Scientist: The target is a histidine kinase/HSP90-like ATPase domain-containing protein from Actinomycetota, possibly just one domain: MNKNNQDVIMVKIPNSSSFTHLIRVGLTTLLRIHRISSDDLETFTNSVQKGVDELSQTGRDIVAYYKIDEGQIVIDLQCDGKKLQFSSSFS

The starting nanobody, numbered sequentially along its chain, is: QVQLQESGGGLVQAGGSLRLSCAASGRTISDYRIGWFRQAPGKEREFVAAVIMSSSVTYNADSVKGRFTISRDNAKNTVSLQMNSLKPEDTAVYYCAAGLASKGPLKGWDYWGQGTQVTVSS

In silico complex, binder last:
Amino acid sequence: MNKNNQDVIMVKIPNSSSFTHLIRVGLTTLLRIHRISSDDLETFTNSVQKGVDELSQTGRDIVAYYKIDEGQIVIDLQCDGKKLQFSSSFS
Amino acid sequence: QVQLQESGGGLVQAGGSLRLSCAASGRTISDYRIGWFRQAPGKEREFVAAVIMSSSVTYNADSVKGRFTISRDNAKNTVSLQMNSLKPEDTAVYYCAAGLASKGPLKGWDYWGQGTQVTVSS
């Protein structure tokens, strides 16, 4: 399994609160690309949003990477050297 | 009131694997996220990984990405940390911890186990 063939969506979230909704947009886009339908992604989205809120307190921009990996939805948040990776199954 | 008991620590050679377990007891465990922190001598306690008990959503620190896998036992309130490809820098006391899932992912960890030593030798 070569990582060069994975669809990875990158979203940069400036440290202004007006852009925190971009996490939802990135997730919706990933699910549409991979034709995934799941009824319980609200908890996942809320968990990631709380991660964004905590990391944004640093005053630095957040970069979020979205991918599907081994049956999991994966969102990797990066901010000023801090990184936090969230995963959820979609079956 | 949540009580946590760790098990599975020990001595292992670099490159080896070890599996930690945390038995959780208490009311309304489904309201919690349960996870692992670690503390090496002379360092601050650092977040490792967690699972949200109601949803099985997991999250982890980058330092263990791809090497450690957190999971929960569907039949029990037990959370496990599978640690593969261990390195000497993983040597630490590992603590199981719990906090309300409604809190942020890195804060509000109100309940702690006593810790279990993991030692990775060269």

Where does it sit?

Colleague: Across a helical face and a neighbouring strand. Binder T58 and N60 pair backbones with target S87 and Q85, while CDR3 lies against target K50, G51, E54, L84 and F86. Every structure and binding effect here is computed, not measured. Each trial is compared with the parent, the best design so far.

Scientist: In CDR3, L106 packs against target L84, and its backbone hydrogen-bonds to target E54. Does L106R gain or lose affinity?

Colleague: It is predicted to lose a great deal, and no reliable pose emerges. A charged side chain probably suits target L84 less well than leucine.

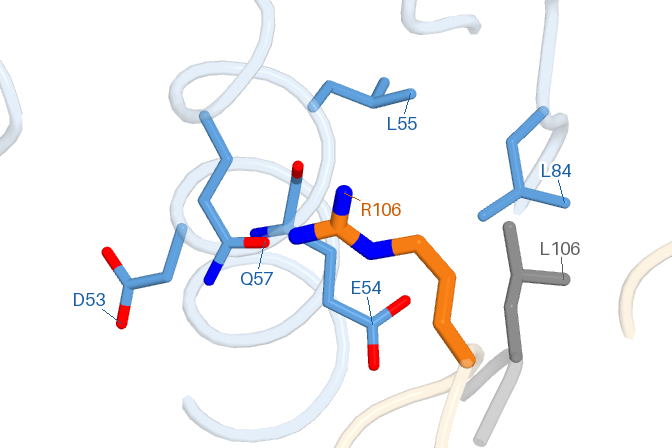
L106R overlaid on the parent's pose near target E54, L55 and L84, with the old side chain gray, the new orange and target residues blue. These views use one predicted model apiece and draw its polar contacts as dashes; only those that persist from model to model count as bonds in the text.

Scientist: I34 in CDR1 has no consistent target contact. Evaluate I34M: better, worse or equivalent?

Colleague: About equivalent in predicted binding, so the parent stays. Methionine also makes no lasting contact, although binder V57 now touches target T43.

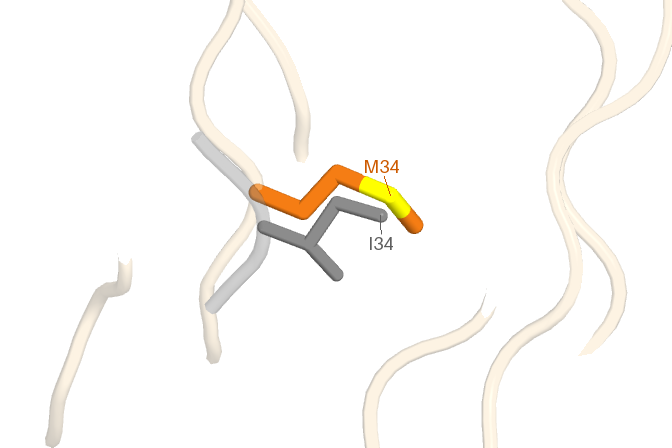
I34M, with no target residue close enough to draw.

Scientist: Y59 in CDR2 rests on target F86. Would Y59L leave binding unaffected?

Colleague: No, predicted binding rises, and this becomes the parent. Leucine reaches both target L84 and F86, suggesting that a smaller aliphatic group fits this hydrophobic patch better. Binder I52 gains packing on target T43, and binder S56 hydrogen-bonds to target D40. The gain comes despite binder D62 and K65 losing their salt bridges.

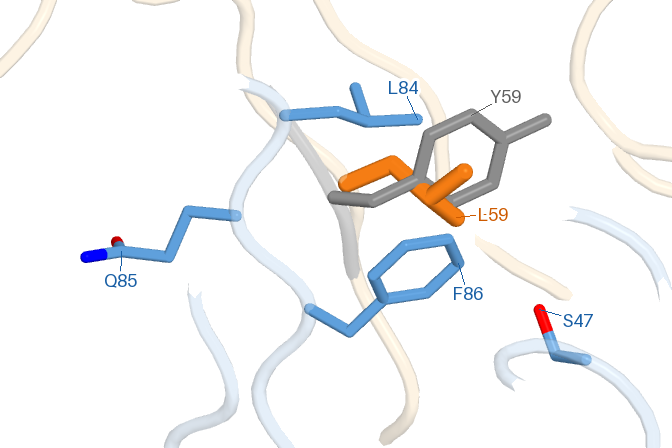
Y59L beside target L84 and F86.

Scientist: K107 in CDR3 now hydrogen-bonds to target Q57. Does K107A gain or lose affinity?

Colleague: It gains in the prediction and is carried forward. The alanine's backbone hydrogen-bonds to target E54. Removing the long, flexible lysine may let the loop settle against the helix.

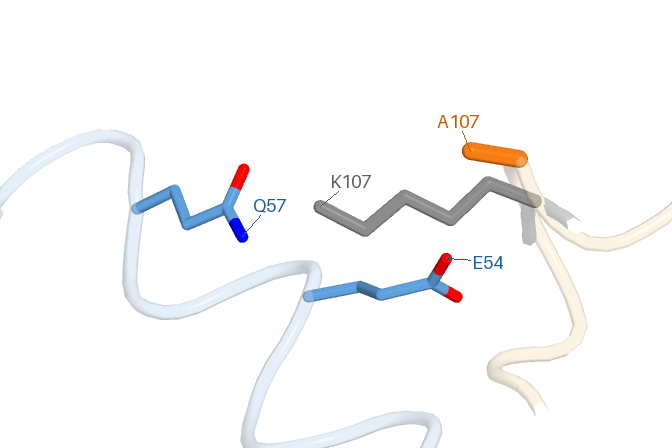
K107A with target E54 and Q57.

Scientist: K103 in CDR3 only grazes target K50. How does K103P compare?

Colleague: It is a much worse predicted binder, with no dependable pose. So slight a contact cannot explain that; proline may restrict a backbone the loop needs to bend.

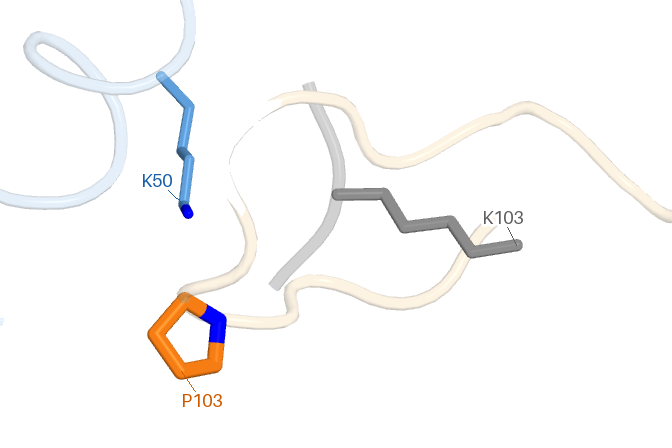
K103P overlaid on the parent's pose near target K50.

Scientist: S55 in CDR2 sits against target D40. Is binding indifferent to S55R?

Colleague: No, modelled binding drops sharply. Arginine forms a salt bridge with target D40 and touches target T43, but binder S56 loses its hydrogen bonds to target D40 and S88. The new charge pair apparently cannot repay the disturbance next door.

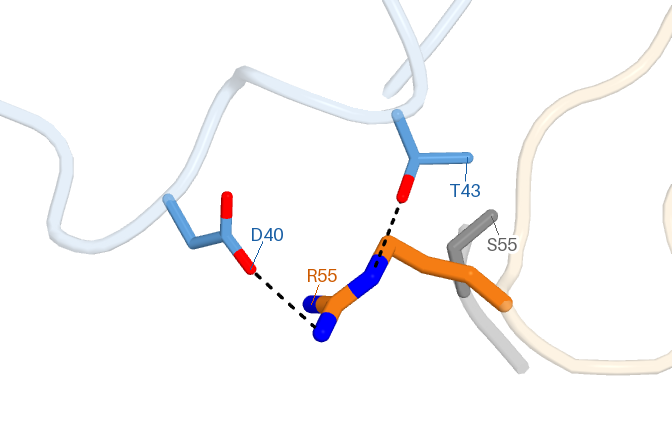
S55R with target D40 and T43.

Scientist: L59 contacts target F86, while L106 lies on target E54 and L55. Do L59H and L106R together gain or lose affinity?

Colleague: They lose heavily in the prediction, leaving no trustworthy pose. Both replace hydrophobic side chains with polar ones, but L106R already did this much harm alone, so histidine's share is unknown.

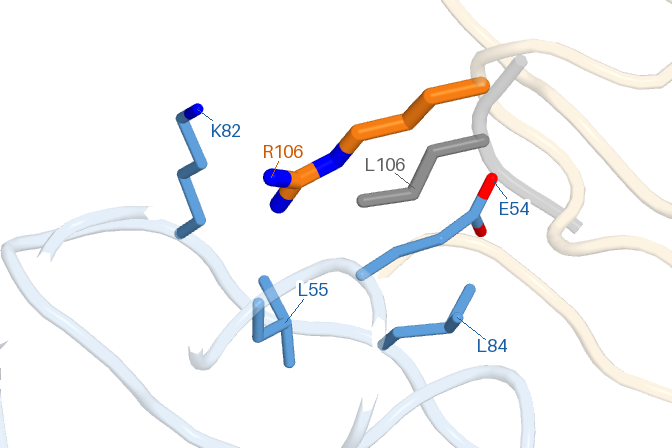
L106R overlaid on the parent's pose near target E54, L55 and L84.

Scientist: L59 touches target F86, and G104 in CDR3 skims target K50 and E54. What is the verdict on L59I with G104A?

Colleague: A better predicted binder, and the new parent. Isoleucine keeps the contact with target F86, alanine packs against target E54, and binder L106 regains target L84. The added methyl may steady the loop, though neither substitution can be credited alone.

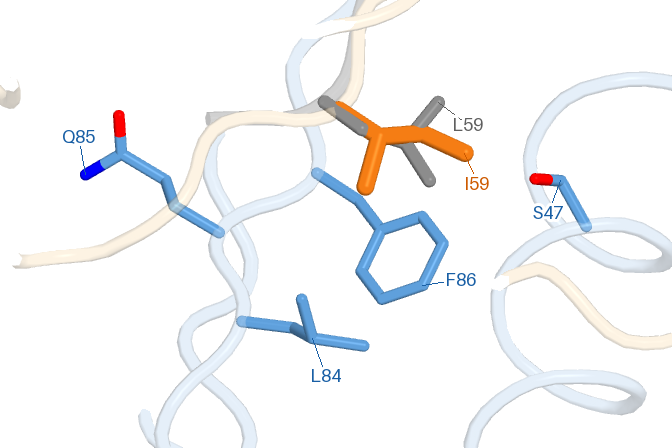
L59I beside target L84 and F86.

Scientist: S56 in CDR2 hydrogen-bonds to target D40, S88 and S89. Would S56G leave binding as it is?

Colleague: No, predicted binding falls steeply. Glycine holds no stable contact, the pose shifts, and binder V57 leaves target T43. The serine hydroxyl probably ties the target's D40 loop and strand to CDR2.

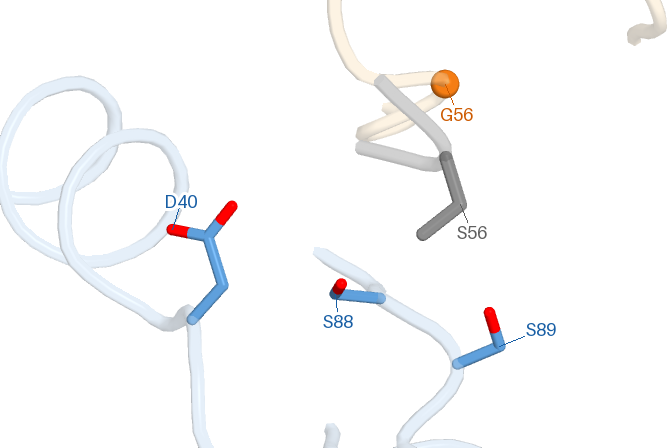
S56G with target D40, S88 and S89.

Scientist: T58 in CDR2 pairs backbones with target S87, and K103 brushes target K50. Does T58S with K103R gain or lose?

Colleague: Predicted affinity is far lower. Serine keeps the pairing and adds a hydrogen bond to target S87, while arginine has no persistent contact. The contacts don't explain the size of the loss or identify which substitution causes it.

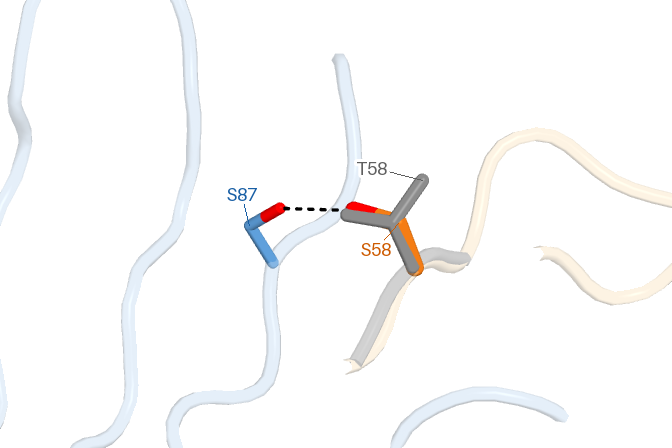
T58S beside target S87.

Scientist: In CDR3, S102 just reaches target K50, and A104 rests on target E54. Evaluate S102Y with A104N.

Colleague: A worse binder by prediction. Tyrosine still only grazes target K50, and asparagine still meets target E54. The extra bulk adds no contacts, but the cause of the loss is unclear.

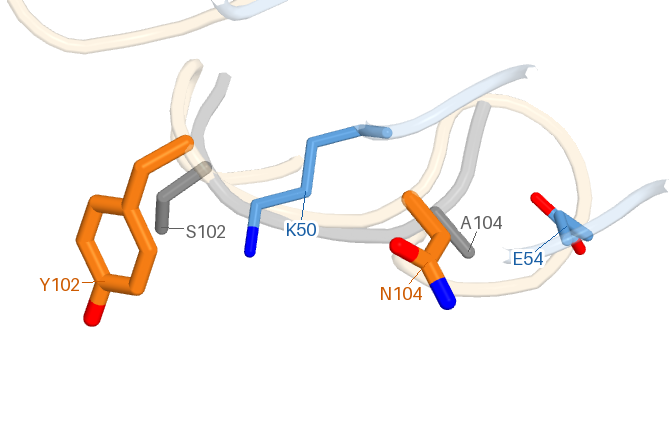
S102Y and A104N with target K50 and E54.

Scientist: V57 in CDR2 packs against target T43 and F44. Is V57I neutral for binding?

Colleague: No, computed binding drops a long way. Isoleucine keeps both contacts, but binder I52 loses target T43. The space may be too tight for even one more carbon.

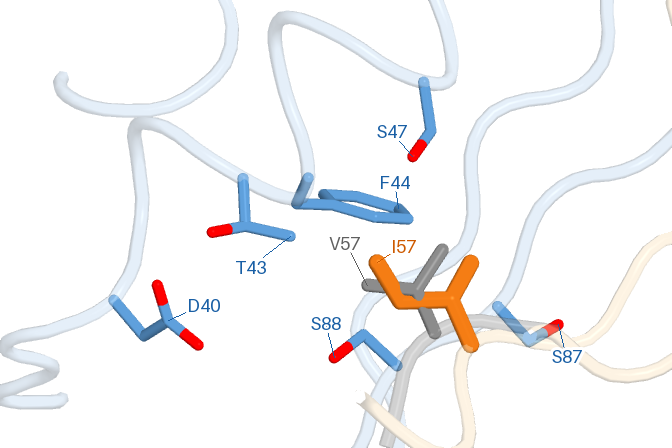
V57I among target T43, F44 and S47.

Scientist: P105 in CDR3 lies on target K50, G51 and E54. Does P105G gain or lose affinity?

Colleague: It is expected to lose. Glycine retains only a faint touch on target K50, and binder A104 comes off target E54. The proline ring likely supplies both packing surface and rigidity.

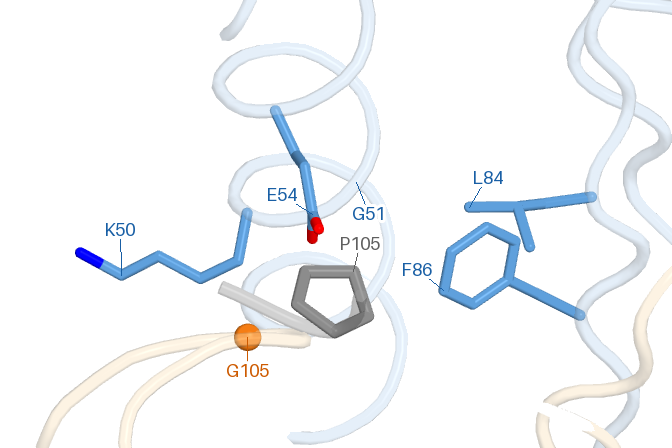
P105G with target K50, G51 and E54.

Scientist: S55 touches target D40, and the A107 backbone bonds to target E54. Is S55D with A107F better, worse or equivalent?

Colleague: Much worse in predicted binding. Phenylalanine keeps that bond and adds packing on target E54. Aspartate trades target D40 for T43, and binder S56 again loses its bonds to target D40 and S88. Charge repulsion is plausible, but arginine broke the same bonds, so size may matter too. Phenylalanine's own effect is unresolved.

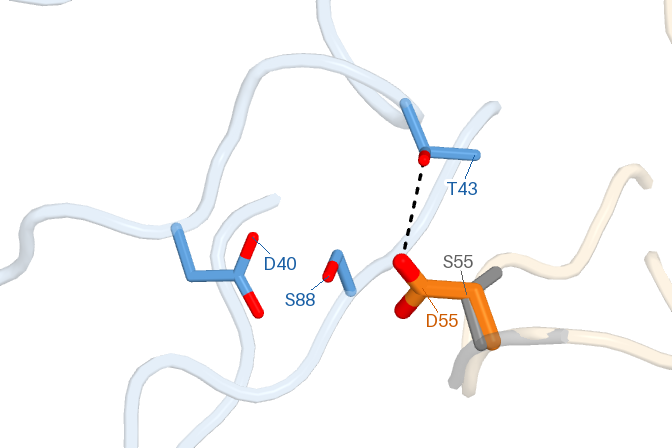
S55D with target D40, T43 and S88.

Scientist: V57 sits on target T43 and F44, and A104 on target E54. Would V57L with A104T leave binding unchanged?

Colleague: No, predicted binding drops greatly, and no convincing pose remains. Crowding at binder position 57 would fit the isoleucine result, though threonine could contribute.

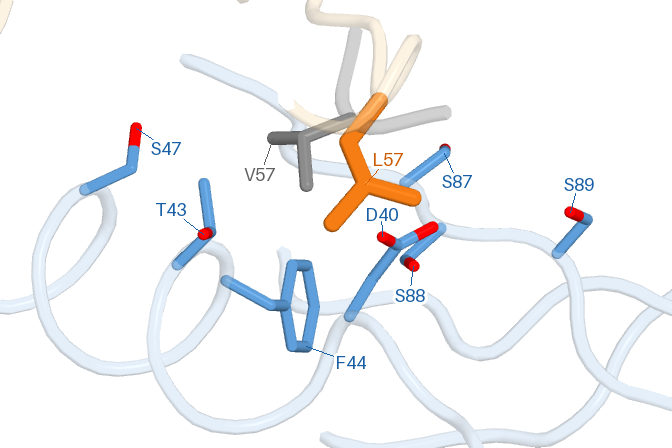
V57L overlaid on the parent's pose near target T43 and F44.

Scientist: T58 makes that backbone pairing with target S87. Does T58G gain or lose affinity?

Colleague: The prediction is a large loss, with the pose uncertain. Glycine has the same bonding atoms, but branched threonine favors an extended strand and probably holds them in place.

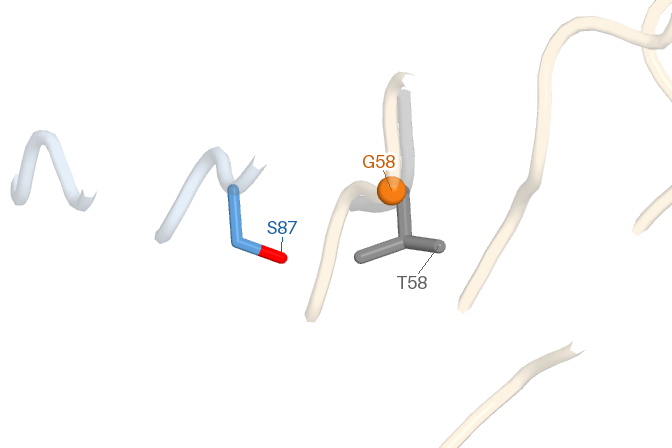
T58G overlaid on the parent's pose near target S87.

Scientist: In this parent, L106 packs on target E54 and L84, with its backbone bonded to E54. How does L106R fare here?

Colleague: It is a worse predicted binder, though less drastically than before. Arginine keeps those contacts and hydrogen-bonds to the backbone of target K83, while binder P105 gains target L84. The contacts don't explain the loss; placing a charge beside a hydrophobic residue may cost more than the bond returns.

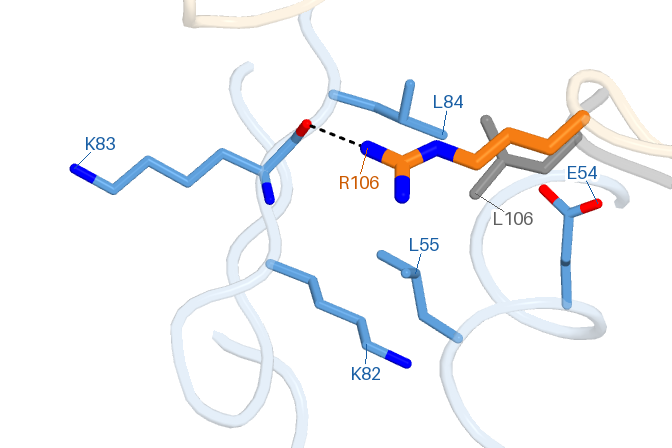
L106R with target E54, K83 and L84.

Scientist: Which design is best overall?

Colleague: The one carrying Y59I, G104A and K107A. It is predicted to bind far better than the start, with a confidently modelled interface: QVQLQESGGGLVQAGGSLRLSCAASGRTISDYRIGWFRQAPGKEREFVAAVIMSSSVTINADSVKGRFTISRDNAKNTVSLQMNSLKPEDTAVYYCAAGLASKAPLAGWDYWGQGTQVTVSS

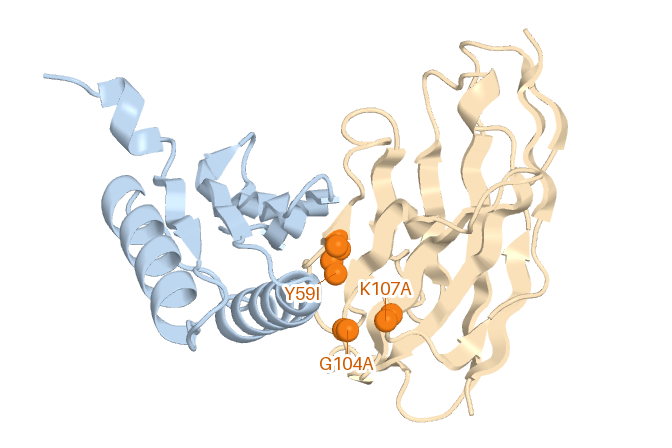
The final complex, with the target pale blue, the binder pale orange and side chains that differ from the start as orange spheres.

Scientist: What does this target want from a binder?

Colleague: The predictions favor backbone pairing with target S87 and Q85 through binder T58 and N60, with threonine retained at 58. In CDR2, they favor small S55, the S56 hydroxyl linking target D40, S88 and S89, valine at 57 against target T43 and F44, and an aliphatic residue at 59 on target F86.

In CDR3, they favor P105 against the helix, leucine at 106 on target L84, and alanines at 104 and 107 beside target E54, with the backbones of binder 106 and 107 bonding to that glutamate.

They disfavor glycine at binder 56, 58 or 105, proline at 103, extra bulk at 57, arginine at 106, and charged replacements at 55. An added salt bridge or hydrogen bond does not by itself raise predicted affinity here.